# A nanobody against PTS glucose transporter subunit IIA

The starting design is a 125-residue nanobody (VHH) that sits against PTS glucose transporter subunit IIA from Bacillota, using its CDR loops and part of its framework.

Target sequence: MGFLNMFKKKETLPNIPDDKMVSVCDGEMIPAKDIKDEMFSKEVLGKTVGFIPISKEIVAPCNGVLEVMFSTGHAFAIRMKDGTGVLVHVGINTVDLDGKGFNVHVKQGSHVKAGQKIVDVDLEMVKEAGYDPTTMLIITEGVDNKEYSFSSFGQKTKAEVVL

Starting design: EVQLVESGGGLVQPGGSLTLSCAASGFTFSKNTMAWYRQAPGKKRELVAGINRSGRPKYMDSVKGRFTISRDNAKNSVYLQMNSLRAEDTAVYYCATMPFRENSRNGGLHLTRLWGQGTLVTVSS

Co-folded model of the target and the binder:
């Protein structure tokens, strides 16, 4: 008899408050100005931070409703309880991959929790195809009188609180 | 079908002014960021100004203080007021959007740089 681990560790999502945001991946959080695309780096879409990912998992940055889930997996949007709109854009121009290298795990319209896996990205395939895997977290719709201040830049672990 | 139609380009003397307009259709205009880009001969297309859904503008440094972007959600239009024009402002100007579109079949964010056909601005004496 192999002694199987009868009590496998369950994956548990952190209990993150509804007003917090977390890192969407393992990787380096960078300021918007360092993103190599002017629409993102000038924050035209809203308050933006970037992540240079080192692993495949892209997780929900916040609790809410997954209002948009592109079938290509390159972007998704969450509506928070307070009405804040949050967009995650995985890589730059990665829609051109037409879903290759992306594995989507959650359907549009689902309720999601911060840290819940949304999409897996084959980072090596993305880079080999000539695309920048930098992933943007964007507050596209802020609420009145709410400030959105991200924590210091640098190395982050997925689901680490950053706002 | 998303359509962006620019107008208002033309020939103008240095120091002059022009107003560019862009009429938009085929998406929920009030919920989307709009932008102006330009492309001079032999150069890459570059962002000039952007305006988010709440009306907050962003500008390149080279046009700050001279250009003003604005939007009118009732008319589904975005404008670029260009003052104190210089020869280096000569370019084809493009209206652009990054639409946040539900249920896009083929990656709606690839279409985030949807362009009009452009309007030519020539600044020459």
């Amino acid at each position: 008899m192999g002694f199987l681990n009868m009590f496998k560790k369950k994956e548990t999502l952190p209990n993150i408050p509804d007003d917090k945001m977390v890192s969407v991946c393992d990787g380096e959080m960078i300021p918007a100005k360092d993103i190599k695309d002017e629409m993102f780096s000038k924050e035209v879409l809203g308050k933006t931070v970037g992540f240079i990912p080192i692993s495949k998992e892209i997780v929900a940055p916040c609790n809410g409703v997954l209002e948009v889930m592109f079938s290509t997996g390159h972007a998704f949007a969450i509506r928070m309880k307070d009405g804040t709109g949050v967009l995650v854009h995985v890589g730059i121009n990665t829609v051109d991959l037409d879903g290759k290298g992306f594995n989507v795990h959650v359907k549009q319209g689902s309720h999601v929790k911060a840290g819940q896996k949304i999409v897996d990205v084959d980072l090596e395939m993305v880079k080999e195809a000539g695309y920048d895997p930098t992933t943007m977290l964007i507050i596209t719709e802020g609420v009145d009188n709410k400030e959105y201040s991200f924590s210091s830049f640098g190395q982050k672990t997925k689901a680490e609180v950053v706002l | 079908e998303v359509q962006l139609v620019e107008s208002g380009g033309g020939l103008v003397q240095p120091g002059g002014s022009l107003t560019l307009s862009c009429a938009a259709s085929g998406f929920t205009f009030s919920k989307n960021t709009m932008a102006w880009y330009r492309q001079a001969p032999g150069k890459k297309r570059e962002l000039v100004a952007g305006i988010n859904r709440s009306g907050r503008p962003k500008y390149m440094d080279s046009v700050k203080g001279r250009f003003t972007i604005s939007r009118d959600n009732a008319k589904n239009s975005v404008y670029l007021q260009m003052n104190s024009l210089r020869a280096e402002d000569t370019a084809v100007y493009y209206c652009a959007t990054m639409p946040f579109r539900e249920n896009s079949r083929n990656g709606g964010l690839h279409l985030t740089r949807l362009w009009g056909q452009g309007t030519l601005v020539t600044v020459s004496s």

Numbering is sequential along each chain and follows no antibody scheme. The binder's Thr33, Tyr37, Leu47 and Met98 cover a target helix and loop running from Glu38 to Leu45. In CDR3, Phe100 lies against target Val68 and Ala77, and Leu109 against target Phe70. Binder Arg53 and Arg113 form salt bridges with target Glu141 and Asp37, respectively.

All structures are predictions, and each outcome comes from comparing computed interface scores, with nothing measured. Each round edits the parent sequence, the best design so far.

## CDR3 and the contacts around target Val44

Round 1 makes L109F/R113G. Binder Leu109 rests on target Phe70, while Arg113 pairs with target Asp37 and hydrogen-bonds to Asn93. The variant scores below the parent sequence. It cannot be placed reliably on the target; lost charge pairing or the bulkier ring could be responsible.

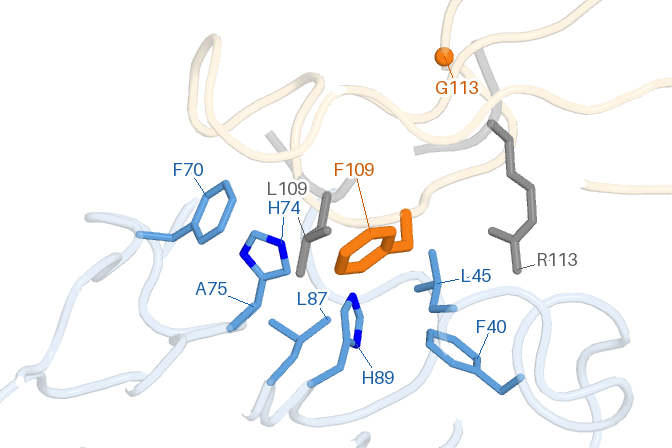
L109F/R113G near target Phe40, Phe70, His74 and His89, with old side chains gray, new ones orange and target residues blue. Only one of the repeated predictions is pictured each time, with dashes for its possible hydrogen bonds; the text follows the consensus of the predictions, so the two can differ.

Round 2 tries N52T in CDR2, where Asn52 only grazes target Val44. Predicted binding is weaker. The model settles on no dependable pose, so contacts offer no explanation.

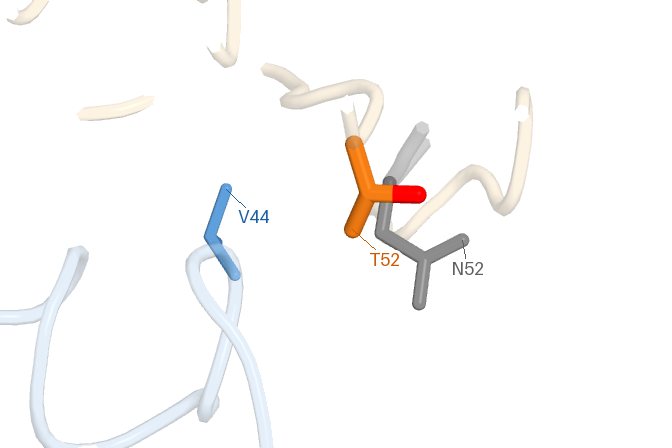
N52T beside target Val44.

Round 3 puts T33P into CDR1, replacing a threonine that lies against target Val44 and Leu45. The modelled interface improves, and the edit is carried forward. Pro33 keeps the Leu45 contact and binder Asn52 gains one, while binder Tyr37 leaves target Met39. Proline's rigid, nonpolar ring may settle the loop against this hydrophobic patch.

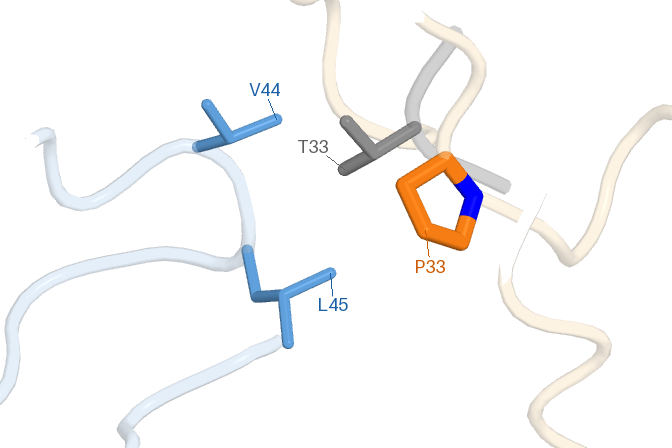
T33P with target Val44 and Leu45.

Round 4 combines R56T/K58R in CDR2. Arg56 skims target Glu43, Gly46 and Lys47, and Lys58 leans on target Glu43 and Val44. The ranking is essentially unchanged, and neither edit is kept. Thr56 makes no lasting contact, while Arg58 stays on Val44 and hydrogen-bonds to the backbone of target Lys42, which binder Met60 now also meets. The added contacts bring no evident net benefit.

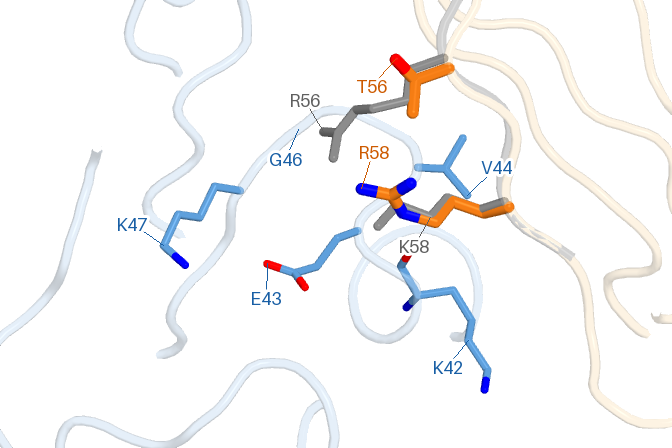
R56T/K58R along target Lys42, Glu43, Val44, Gly46 and Lys47.

Round 5 returns to N52T, with binder Asn52 now resting on target Leu45. This variant is a far better predicted binder and becomes the parent sequence. Binder Thr52 and Pro33 both meet target Val44, and binder Met60 reaches target Glu38 and Lys42. Only Pro33 distinguishes this variant from that of round 2, so the proline probably positions threonine's methyl group where it can fit against the valine.

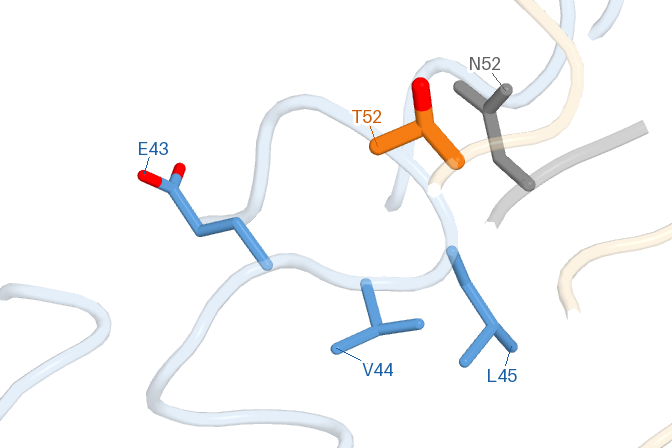
N52T with target Glu43, Val44 and Leu45.

## CDR2 and the CDR3 stretch facing target Ser71 and Val95

Round 6 makes R56S/H110K. Binder Arg56 has no persistent partner, and His110 touches target Val95. The pair ranks higher, and both edits are kept. Ser56 stays free, Lys110 spans target Thr72 and Val95, and the backbone of binder Leu109 hydrogen-bonds with target Ser71. Binder Arg53 and Leu111 lose packing against target Glu141 and His89, respectively. A flexible lysine may let CDR3 lie closer, though neither edit is tested alone.

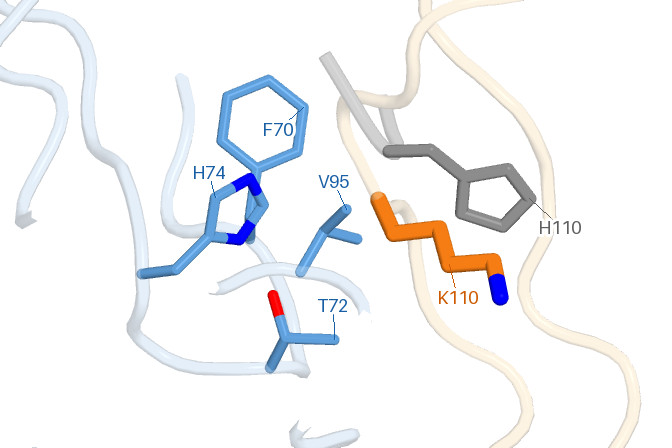
H110K among target Phe70, Thr72, His74 and Val95.

Round 7 introduces N106T at a CDR3 residue that brushes target Ser71. It scores about level with the parent sequence and is set aside. Thr106 has no stable contact, and binder Leu109 lets go of target Phe70 and Ser71. Renewed packing of binder Arg53 against target Glu141 may compensate.

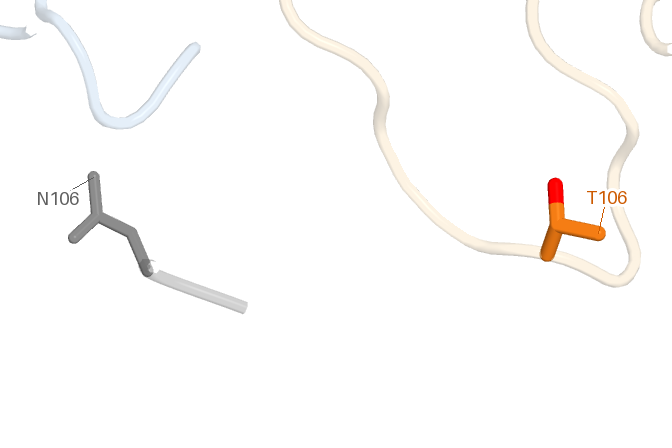
N106T, with the old binder laid onto the new pose and no target residue close enough to draw.

Round 8 pairs T52N/G108N. Binder Thr52 sits on target Val44, and Gly108 lightly touches target Ser71. The modelled interface deteriorates sharply. The pose shifts, neither asparagine holds the target firmly, and the contacts that binder Pro33 and Met60 gained in round 5 disappear. Binder Arg53 also approaches the like charge of target Arg79. Undoing Thr52 is a plausible cause, but replacing the glycine may contribute.

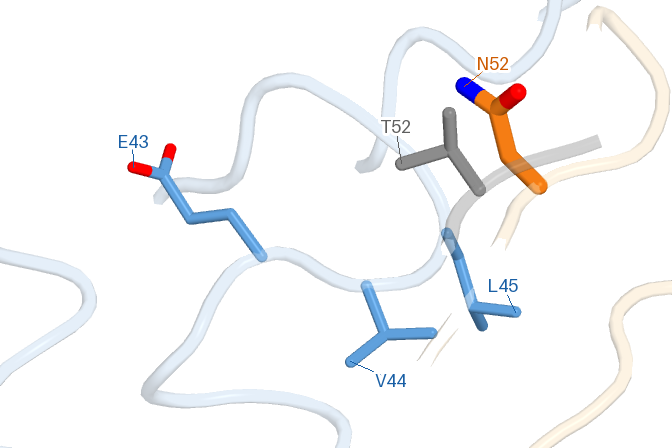
T52N near target Glu43, Val44 and Leu45.

Round 9 tests L111K. Binder Leu111 nestles against target Phe70 and Leu87, and its backbone hydrogen-bonds to target His74. The variant is a poorer predicted binder. In a shifted pose, Lys111 merely grazes target Val95, and binder Phe100 and Leu109 both leave Phe70. This hydrophobic site probably cannot accommodate a charged amine.

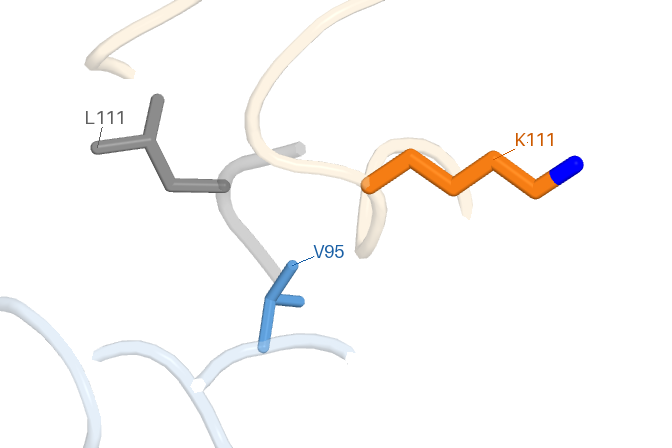
L111K near target Val95, with the old binder laid onto the new pose.

Round 10 makes T112A, trimming a binder threonine that contacts target Val95. Predicted binding is much the same, so the parent sequence stands. Ala112 still reaches Val95, suggesting that the hydroxyl is dispensable. Binder Leu109 loses target Phe70 and Ser71, while binder Arg53 and Leu111 gain packing against target Glu141 and His89.

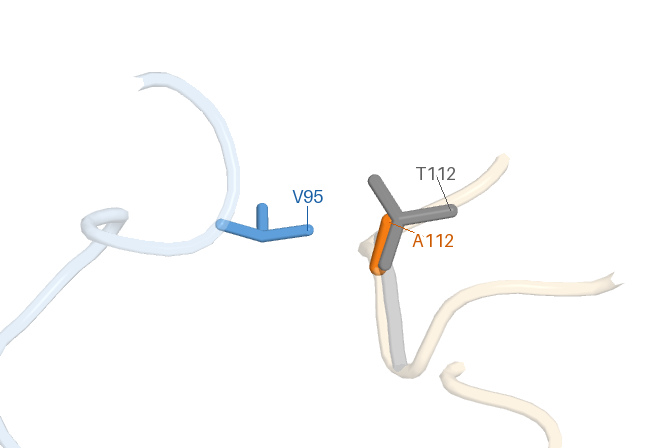
T112A beside target Val95.

## Target Glu141 and the Met39 to Val44 segment

Round 11 applies R53K to the binder's salt bridge with target Glu141. The rank hardly moves, and arginine stays. Lys53 preserves the bridge and lies along the glutamate, so either positive side chain appears to serve.

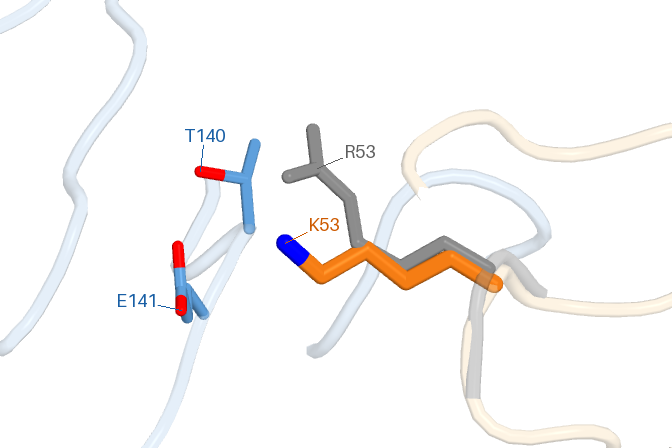
R53K with target Thr140 and Glu141.

Round 12 tries K58Y, where binder Lys58 rests against target Val44. The variant scores far below the parent sequence. No trustworthy pose emerges, leaving the cause uncertain, but a broad, rigid ring may not fit where a slender, flexible chain does.

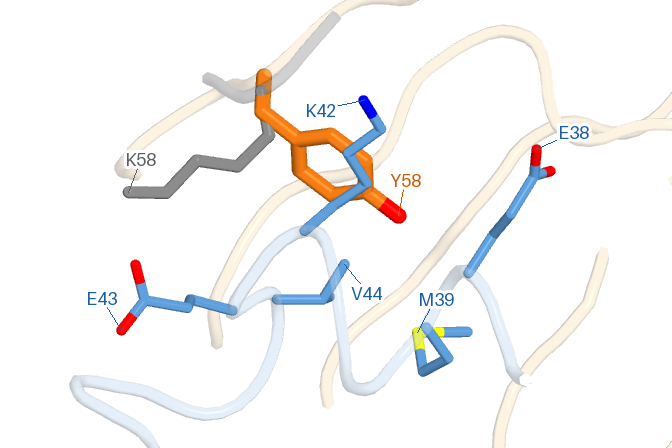
K58Y near target Glu38, Met39, Lys42, Glu43 and Val44.

Round 13 joins K58R/P99T. Binder Lys58 touches target Val44, while Pro99 in CDR3 has no regular contact. Predicted binding is stronger, and both edits enter the parent sequence. Arg58 lies against target Lys42 and Val44 and hydrogen-bonds to the backbone of Lys42 and Glu43; Thr99 finds no steady partner. Binder Tyr37 regains target Met39 and binder Arg113 bonds to target Asn93, while binder Met98 and Lys110 release target Leu45 and Thr72.

Arginine suits backbone carbonyls, yet K58R brings no gain in round 4. The changed background, or extra loop freedom from removing the proline, may therefore matter too.

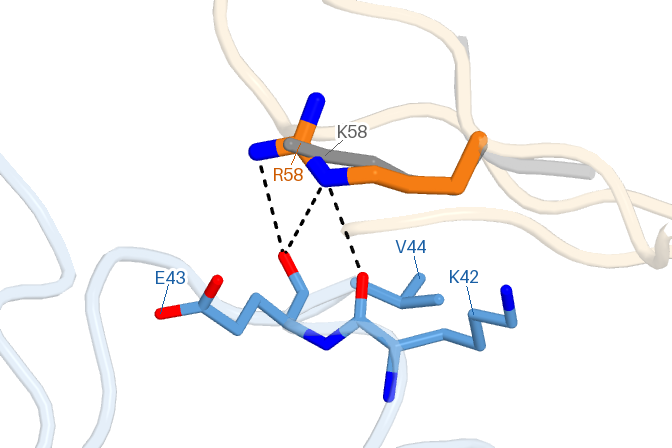
K58R alongside target Lys42, Glu43 and Val44.

Round 14 makes R53H/M98V. Binder Arg53 pairs with target Glu141, and Met98 covers target Met39 and Phe40. The design ranks lower. His53 touches Glu141 and hydrogen-bonds to the backbone of target Thr140, but forms no salt bridge. Val98 reaches only Met39, and binder Arg113 loses target Asn93. Reduced charge, shorter reach or both could account for the decline.

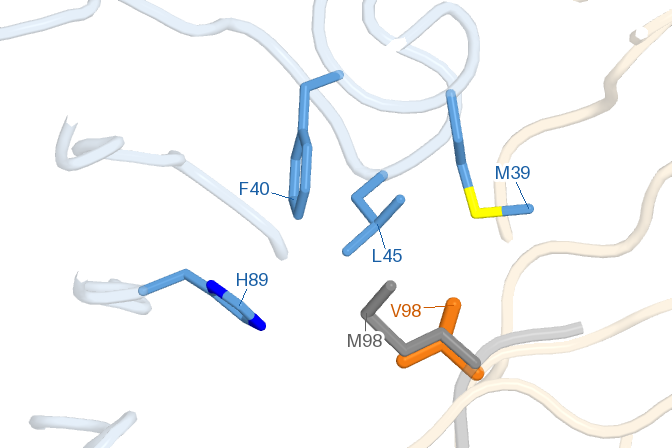
M98V among target Met39, Phe40, Leu45 and His89.

## CDR3 at target Ser71 and Asp37

Round 15 repeats N106T on the current parent sequence, whose Asn106 still only brushes target Ser71. The modelled interface is no better or worse, and the edit is dropped. Thr106 now hydrogen-bonds to Ser71, and binder Arg105 to the backbone of target Asp98. Such bonds may do little more than replace bonds to water.

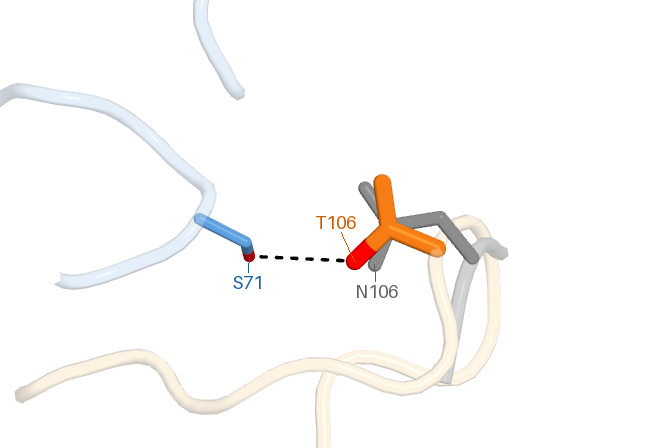
N106T beside target Ser71.

Round 16 tests R113T, at the binder arginine that bridges to target Asp37 and hydrogen-bonds to Asn93. Predicted binding is far weaker. Thr113 holds neither partner, binder Met98 leaves target Phe40, and binder Leu109 loses its bonds to target Ser71. Arginine's length and charge seem to anchor much of CDR3.

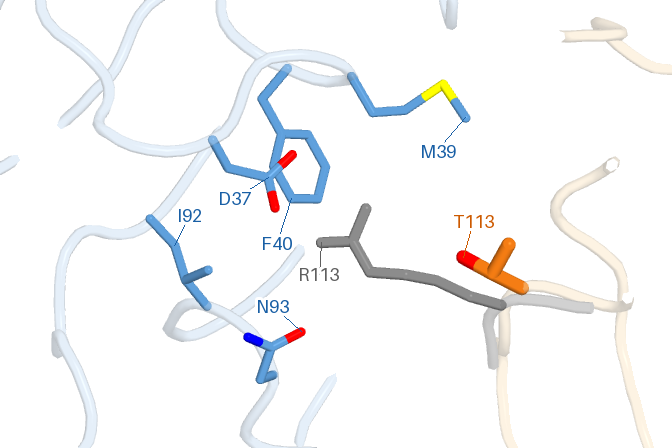
R113T near target Asp37, Met39, Phe40, Ile92 and Asn93.

Round 17 combines K110L/R113T. Binder Lys110 contacts target Val95, and Arg113 holds target Asp37 and Asn93. The pair scores below the parent sequence. Thr113 is again disengaged, but Leu110 covers target Thr72 and Val95, and binder Met98 gains target Leu45. The drop is smaller than with R113T alone, suggesting that leucine's packing partly compensates.

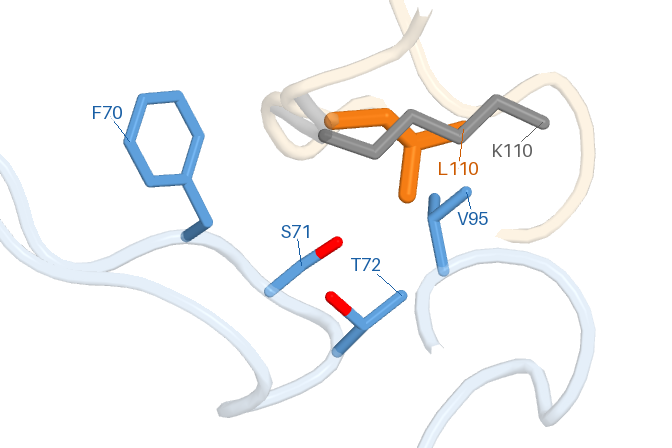
K110L with target Phe70, Ser71, Thr72 and Val95.

Round 18 introduces G108T, where binder Gly108 makes glancing contact with target Ser71. The modelled interface deteriorates. Thr108 touches and hydrogen-bonds to Ser71, but the backbone of binder Leu109 loses its own bonds to that serine. Glycine probably allows a close approach that a side chain hinders, which would also fit round 8.

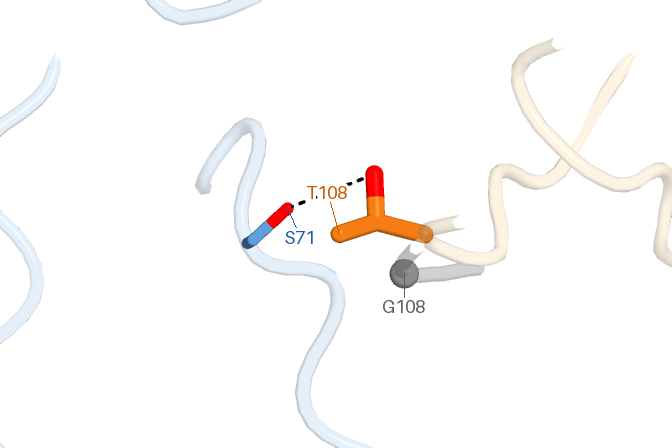
G108T beside target Ser71.

## The whole interface

The best design overall comes from round 13. It carries T33P/N52T/R56S/K58R/P99T/H110K, ranks far higher than the start and has a confidently predicted interface.

Final design: EVQLVESGGGLVQPGGSLTLSCAASGFTFSKNPMAWYRQAPGKKRELVAGITRSGSPRYMDSVKGRFTISRDNAKNSVYLQMNSLRAEDTAVYYCATMTFRENSRNGGLKLTRLWGQGTLVTVSS

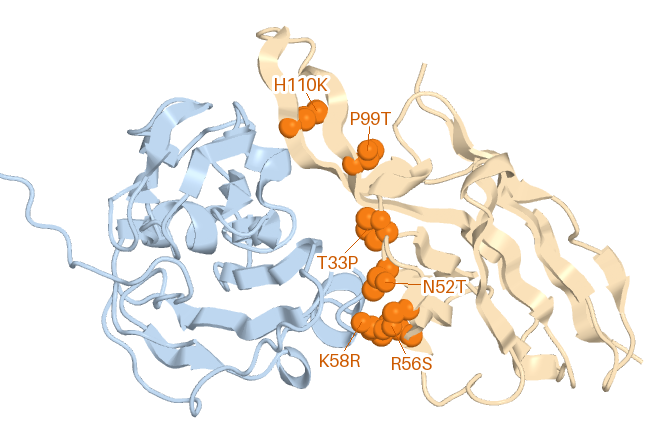
The final complex, with the target pale blue, the binder pale orange and side chains that differ from the start as orange spheres.

Against target Val44 and Leu45, the predictions favor compact binder residues: Pro33 together with Thr52, which helps only once the proline is present. Nearby, binder position 58 suits a long, flexible, positive side chain, and framework Tyr37, Leu47 and Met60 cover the target helix. The target's acidic residues call for positive partners, with binder Arg113 facing Asp37 and arginine or lysine at binder position 53 facing Glu141. Binder Asn103 and Arg105 also engage target Asp98, though neither is tested.

In CDR3, the favored design places hydrophobic Met98 on target Met39 and Phe40, and gathers Phe100, Leu109 and Leu111 around target Phe70. Binder Gly108 appears to leave room for backbone pairing with target Ser71, while binder positions 56, 106 and 112 tolerate the small residues tried. The predictions argue against a charge at binder position 111, tyrosine at 58, a short residue at 113 or added bulk at 108, even when the new side chain offers a hydrogen bond.